# Designing a minibinder for a DUF402 protein

The target is a DUF402 domain-containing protein from Bacillota: MNDFKSQRTVKKFTQKLIAPPDKVFPLLCPTMEYKWIQPWKCQMIFSQSGYAENNCVFKTNFPQDIEPETWIVSQYEQNKTIQFIRFNSSLVIRHNIFLIDNGNSTTDAIIEQTITGLNEKGNKYVEGYTDEAYFEEASILEKVLNYYLKTGEMLKIM

The starting binder has 77 residues: MKKEFTKDEREFVEEVINRLLKFLSKKSRKKMKKKLKKAKKSGSNDDLLDVLFKVFELVKKETDTYFTFFYLYIAFL

Predicted complex (target, then binder):
């Protein structure tokens, strides 16, 4: 009986990282993101370790988000893959990261986000999150991560 | 007075600014490029950050474009 028609966008990017998967993977987990990119803040809801792990749940509330998000780690294979489901009342996002060991101390990190609107507010976000905007963001994150992998230092602007 | 940026940090902020400029109107882009050049000449970190924040605000004002990770990275400032 509902006339709502959901909109969906899929964002893909492959980051070329200058380290093997066992050095990369910890940095892609939410807690390690504090070490190479700031600001990261989350409210851990459930985790046996206190860090990212399979089936852990945490919440984020960043100013640029259209609404706060709840995250669950829905797939976790150390050094190979991590998947999140992120959601709020307006959006559901399946967020995949797969690591390919290139065999030369570099890693391809294949990132895919499937973003589905649950209401008109979510659809507006989906329509406004362009591939060009995502490309610029993902490229900058790649640069910041490689800087940390190379130097052990975070690029700070504070 | 804030701690001075390293060379790499200054270059990073400049790069973020330049990537965001393409989302602005032609008029705003020209204006912000001029301010960026002035901030680079002065060497002031505060001037450079002021340009970054103004470009960010103009992108929000002038477009329906959403950014997620840029704002996450910058919002700590």
């Amino acid at each position: 009986m509902n006339d709502f028609k959901s909109q969906r966008t899929v964002k893909k990017f492959t980051q070329k990282l200058i380290a093997p998967p066992d050095k990369v993977f910890p940095l892609l987990c939410p807690t390690m993101e504090y070490k190479w990119i700031q600001p990261w803040k989350c409210q851990m809801i459930f985790s046996q370790s206190g860090y990212a792990e399979n089936n852990c749940v945490f919440k984020t509330n960043f100013p640029q988000d259209i609404e706060p998000e709840t995250w669950i780690v829905s797939q976790y294979e150390q050094n190979k893959t991590i998947q999140f489901i992120r959601f709020n009342s307006s959006l559901v996002i399946r967020h995949n990261i797969f690591l390919i060991d290139n065999g030369n101390s570099t890693t391809d990190a294949i990132i895919e986000q499937t973003i589905t609107g649950l209401n008109e507010k979510g659809n507006k976000y989906v329509e406004g999150y362009t591939d060009e905007a995502y490309f610029e963001e993902a490229s900058i994150l790649e640069k910041v991560l490689n800087y940390y992998l190379k130097t052990g230092e975070m690029l700070k602007i504070m | 007075m804030k701690k001075e940026f390293t060379k790499d940090e200054r270059e990073f902020v400049e790069e973020v600014i330049n990537r965001l400029l393409k989302f602005l109107s032609k008029k705003s882009r020209k204006k912000m490029k001029k301010k960026l050049k002035k901030a680079k000449k002065s060497g002031s970190n505060d001037d450079l950050l002021d340009v970054l924040f103004k470009v960010f605000e103009l992108v929000k004002k002038e477009t329906d474009t959403y950014f997620t990770f840029f704002y996450l990275y910058i919002a700590f400032l």

The binder's first helix lies along the target helix bearing E136, I140 and K143, and reaches the target's tail around I157. A binder loop and the fourth helix cover target Y129 and E137, then extend toward the target loops holding P39 and Q64.

All structures here are computed, so every effect on binding is a prediction, not a measurement. Each variant carries a few swaps in the binder and is compared with the template, the best design so far.

## The target's tail and P39 loop

What do two lysines do in E9K/F76K? Binder E9 rests against target K156, and F76 against target Q38, P39 and W40. The result is a predicted loss. K9 adds a hydrogen bond to the K156 backbone, but K76 leaves the loop and only grazes target M158, a lost contact that may outweigh the new bond.

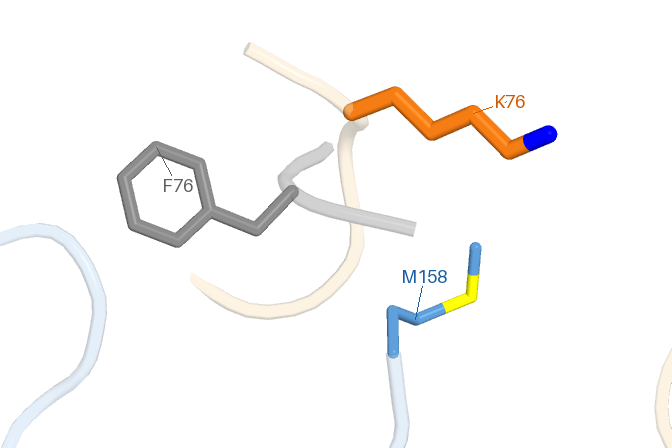
F76K near target M158, with the old binder laid onto the new pose: old side chain gray, new one orange, target residues blue. These views use one predicted model apiece and draw its polar contacts as dashes; a bond that most other predictions lack is treated as absent in the text.

How do the aromatics of E9Y/E15W/T68Y fare? E9 meets target K156, E15 forms a salt bridge with target K143, and T68 touches target Y129 while its backbone bonds to E137. The combination is predicted to be damaging. All three rings find contacts, but the salt bridge disappears and binder V13, R19 and F23 each lose a partner. The added bulk may unseat helix 1.

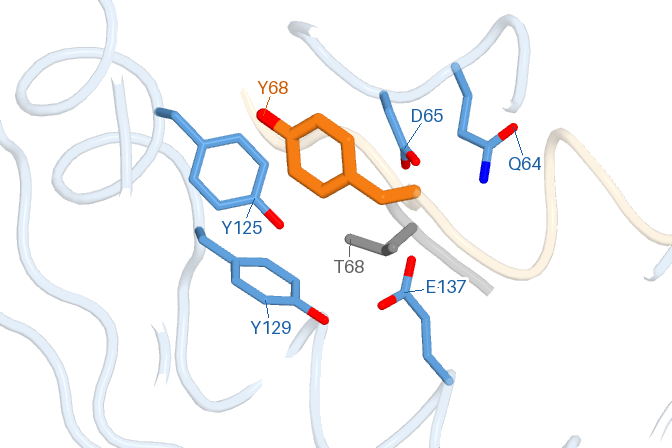
T68Y with target Q64, D65, Y125, Y129 and E137.

Can the conservative pair F12M/F76Y stand in for two phenylalanines? F12 nestles among target I140, V144 and L155, while F76 covers the P39 loop. The predicted loss is large, and the complex cannot be modelled reliably. Flexible methionine may fill the greasy patch less well than a ring, though either swap could be responsible.

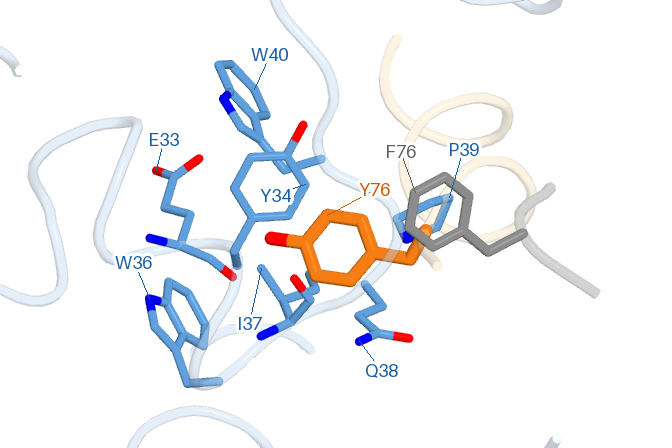
F76Y beside target Q38, P39 and W40, with the variant laid onto the earlier design's pose.

## The target helix and its surroundings

What about D8F/R19Y/F70Y? D8 hydrogen-bonds to target Y147, R19 pairs with target E136, and F70 lies against E136 and E137. This variant is predicted to be very damaging, with no dependable placement on the target. Losing both the aspartate's bond and the arginine's charge is a plausible cause.

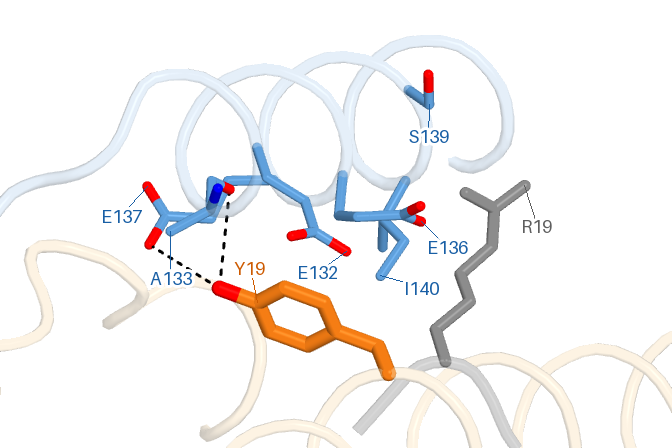
R19Y with target E136, S139, I140 and their neighbors.

Where does F12A/Y66H/F69H lead? F12 occupies the target's I140 patch, Y66 touches target I66, Y125, G128 and Y129, and F69 just brushes target E137. A large loss is predicted, and the binding mode becomes uncertain. Alanine removes the ring at 12 and the histidines are more polar, so hydrophobic burial probably suffers.

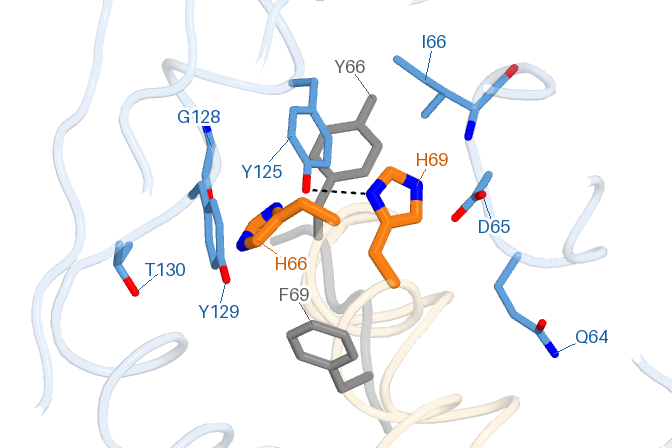
Y66H and F69H with target Q64, D65, I66, Y125 and G128 to T130.

How does the target helix respond to R19W/F70N? Besides its salt bridge to target E136, R19 touches I140, and the backbone of F70 bonds to target E137. Predicted binding falls sharply, leaving no trustworthy arrangement. Tryptophan cannot pair with glutamate, and asparagine offers far less surface than phenylalanine; either could matter.

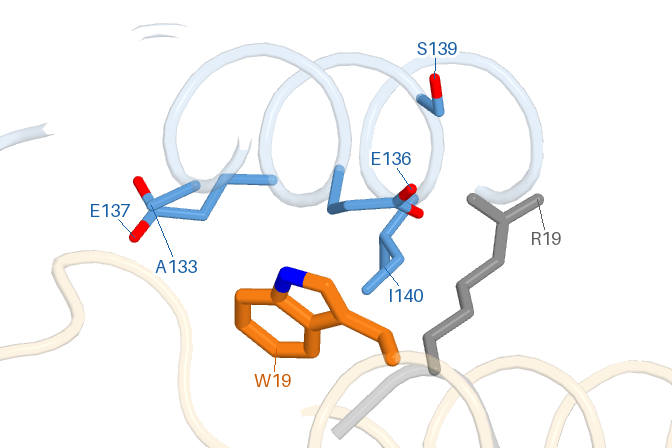
R19W with target A133, E136, E137, S139 and I140.

Are three rings interchangeable with similar residues, as in F67M/F70Y/F76I? F67 sits against target A133 and E137, F70 against E136 and E137, and F76 against the P39 loop. This too is a large predicted loss, with no settled binding mode. Shape may matter as well as hydrophobicity, but there are no reliable contacts to check.

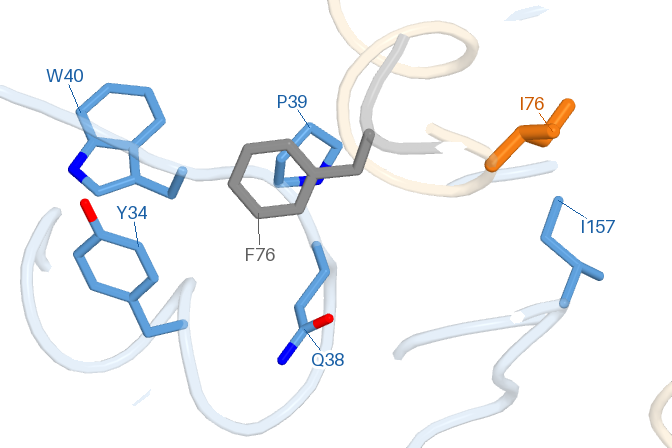
F76I with target Y34, Q38, P39, W40 and I157, the variant laid onto the earlier design's pose.

What happens when D8Y/E15Q neutralizes two acids? D8 bonds to target Y147, and E15 pairs with target K143. The swaps are predicted to be very damaging, and the binder's position is unresolved. Glutamine keeps glutamate's shape without its charge, and tyrosine is much larger than aspartate, so both polar links may be compromised.

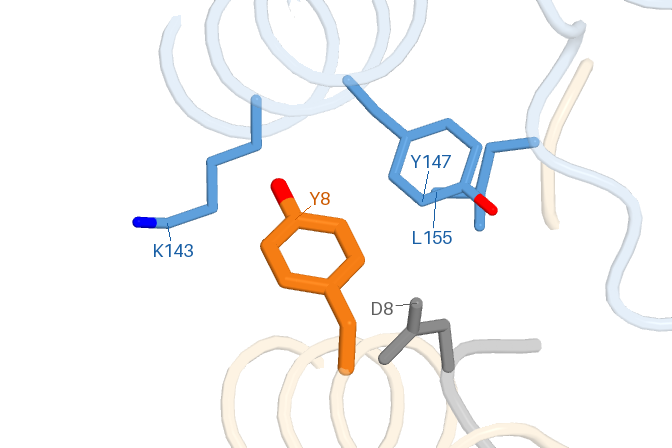
D8Y with target K143, Y147 and L155.

What does F12M do with a different partner, in F12M/T65Y? F12 fills the target's I140 patch, whereas T65 only skims target G128, T130 and A133. Again the predicted loss is large and the complex uncertain. Every replacement of F12 has accompanied such a loss, which suggests its ring matters, although it is never changed alone.

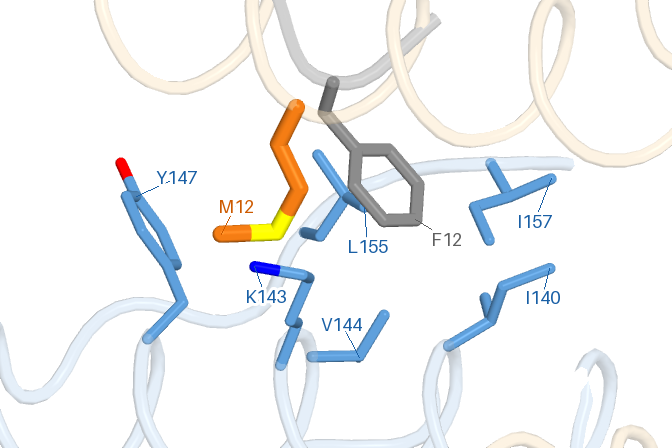
F12M with target I140, K143, V144, Y147, L155 and I157.

## Around target G128, A133 and Q64

What comes of F23Y/Y66F/F76H? F23 touches target E132, A133 and E136, Y66 lies by Y125 and Y129 with a backbone bond to target G128, and F76 covers the P39 loop. The variant is predicted to be damaging. Y23 loses A133, F66 keeps the backbone bond but loses target I66 and Y129, and H76 holds no lasting contact. Thinner packing is the likely cost, despite a new bond from R19 to the E136 backbone.

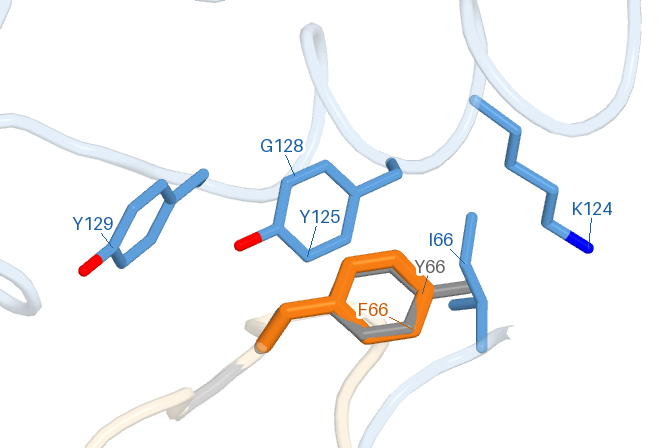
Y66F with target I66, K124, Y125, G128 and Y129.

Can F23L/F76M do the work of the rings beside target A133 and P39? The outcome is a predicted loss. L23 retains all of F23's partners, but M76 leaves the loop and merely brushes target M158. The binder shifts, and Y66 loses its backbone bond to target G128. Releasing the P39 loop may let this whole side move.

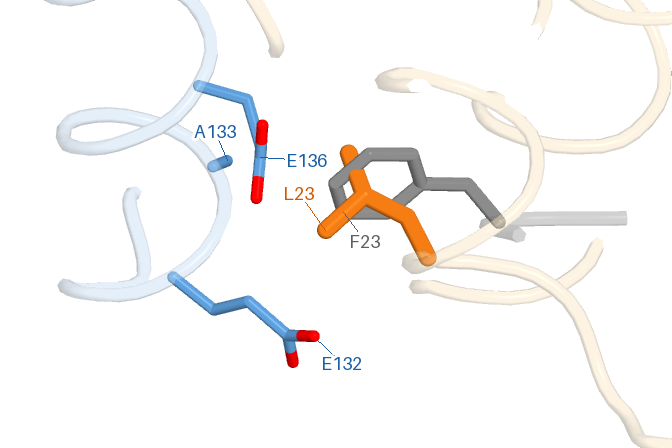
F23L with target E132, A133 and E136.

What does K2Q/Y71P change? K2 only grazes target M158, and Y71 only grazes target Q64. The pair is predicted to be tolerated, with no clear change, so the template stays. Q2 makes no consistent contact, while P71 settles against Q64 and binder T68 gains a bond to target Y129. Proline may fit because position 71 is near the start of its helix.

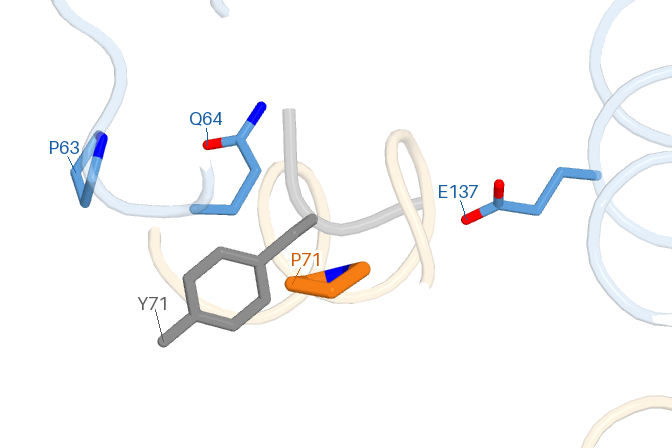
Y71P with target P63, Q64 and E137.

How do the smaller hydrophobes of F5L/Y66I compare? F5 rests on target I157, and Y66 touches target I66 and the Y125 to Y129 stretch. This is a predicted gain, and both swaps enter the template. L5 makes only light contact, while binder I66 keeps Y125, G128, Y129 and the backbone bond. Binder F69 now reaches target I140 and Y73 reaches I157, so the benefit may come from helix 4 seating more closely.

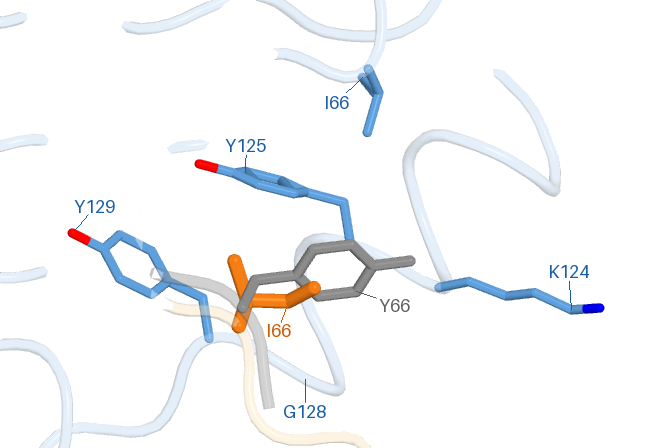
Y66I with target I66, K124, Y125, G128 and Y129.

## From target E136 to the tail

How does this template take E15Q/L77E? E15 now lies against target I140 and K143, and L77 against target I157 and M158. A large loss is predicted, with no convincing complex. A charge at 77 probably suits those greasy partners poorly, though E15Q, present in an earlier large loss, is also suspect.

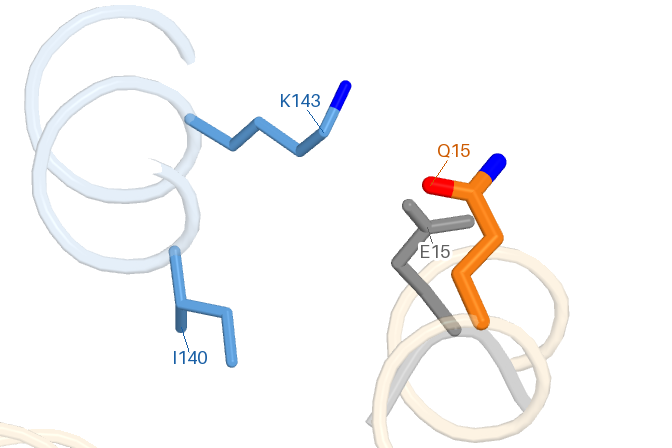
E15Q with target I140 and K143.

What follows from R19F/K22A? R19 and K22 both form salt bridges with target E136, though R19 also sits near the like charge of target K143. The pair is predicted to be very damaging, and the binder cannot be placed with any certainty. Each aromatic tried at 19 has come with a large loss, suggesting that pairing with E136 outweighs any repulsion.

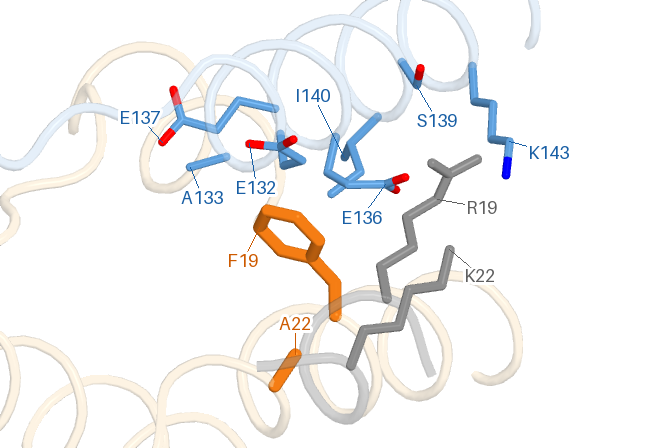
R19F and K22A with target E136, S139, I140, K143 and their neighbors.

What is the effect of E9G/A75D? E9 leans on target K156, and A75 on target P63. The predicted gain is large, and this variant becomes the template. G9 hardly meets the target and D75 has no stable partner, but binder T6 now hydrogen-bonds to the backbones of target K156 and I157. A few hydrophobic contacts are lost, including F12 with target L155. Glycine may let the chains approach where glutamate, lysine and tyrosine take up room, although D75's share is unknown.

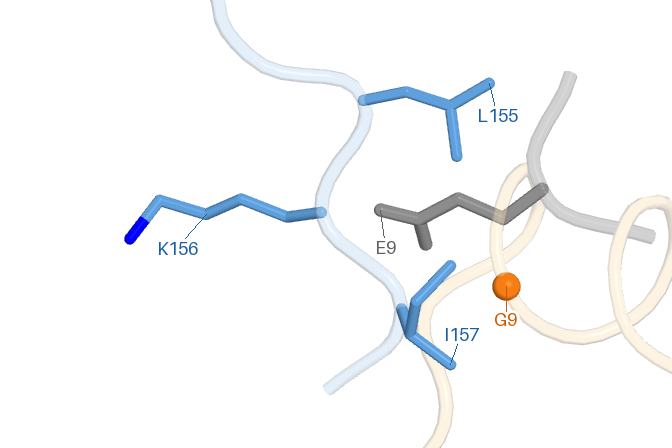
E9G with target L155, K156 and I157.

## The target's P39 and Q64 loops

What does F56Y/L72R/F76L do here? F56 has no regular target contact, L72 touches target P39 and F62, and F76 now touches target Q38, P39 and M158. The swaps are predicted to be advantageous and are kept. Y56 hydrogen-bonds to target Q64, as does binder K60. R72 keeps leucine's partners and adds a salt bridge to target D65, while L76 holds Q38 and P39 and reaches I157. The gain plausibly comes from adding polar links while keeping the loop covered.

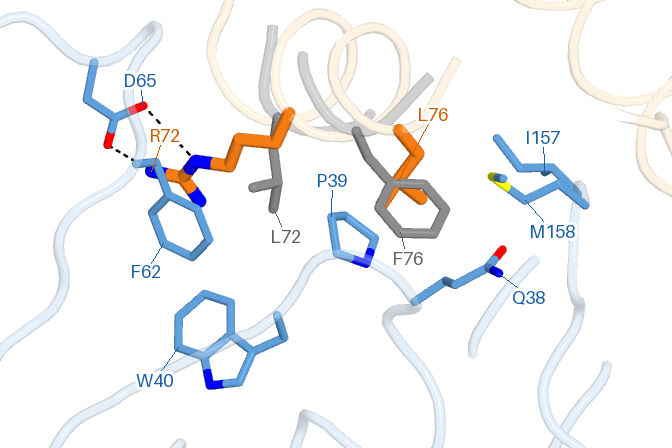
L72R and F76L with target Q38, P39, W40, F62, D65, I157 and M158.

## What the target asks of a binder

The best design overall carries F5L/E9G/F56Y/Y66I/L72R/A75D/F76L, a large predicted gain over the start with a confidently modelled interface: MKKELTKDGREFVEEVINRLLKFLSKKSRKKMKKKLKKAKKSGSNDDLLDVLFKVYELVKKETDTIFTFFYRYIDLL

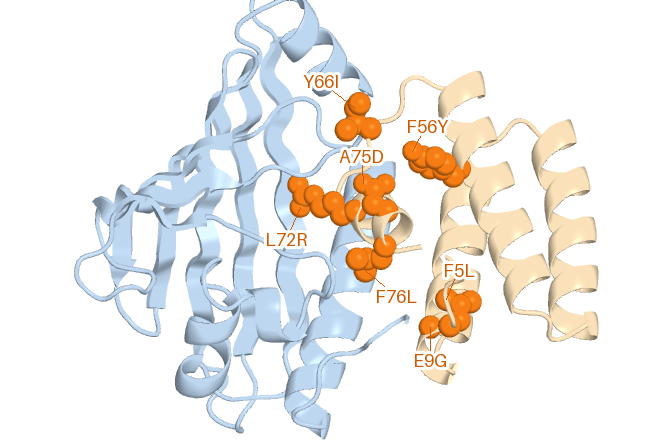
The final complex, with the target pale blue, the binder pale orange and side chains that differ from the start as orange spheres.

Since swaps always came in groups, preferences at single positions are inferences. The predictions favor a hydrophobic center: binder F12 against target I140, V144, L155 and I157, with phenylalanines at 23, 67, 69 and 70 along the target helix. Around it they favor matched polar partners, with D8 for target Y147, E15 for K143, and R19 and K22 for E136.

They also favor backbone hydrogen bonds, from binder T6 to the target's tail, from position 66 to G128, and from positions 68 to 70 to the E137 side chain. Glycine at 9 and isoleucine at 66 are compatible with these. At the target loops, the preferred set is a hydrogen-bonding tyrosine at 56, arginine at 72 for D65, and leucines at 76 and 77 to cover P39 and the tail.

The changes to avoid, on these predictions, are replacing F12 or F70, trading the charged residues at 8, 15 and 19 for neutral or aromatic ones, adding bulk at 9, and putting charged or polar side chains at 76 or 77.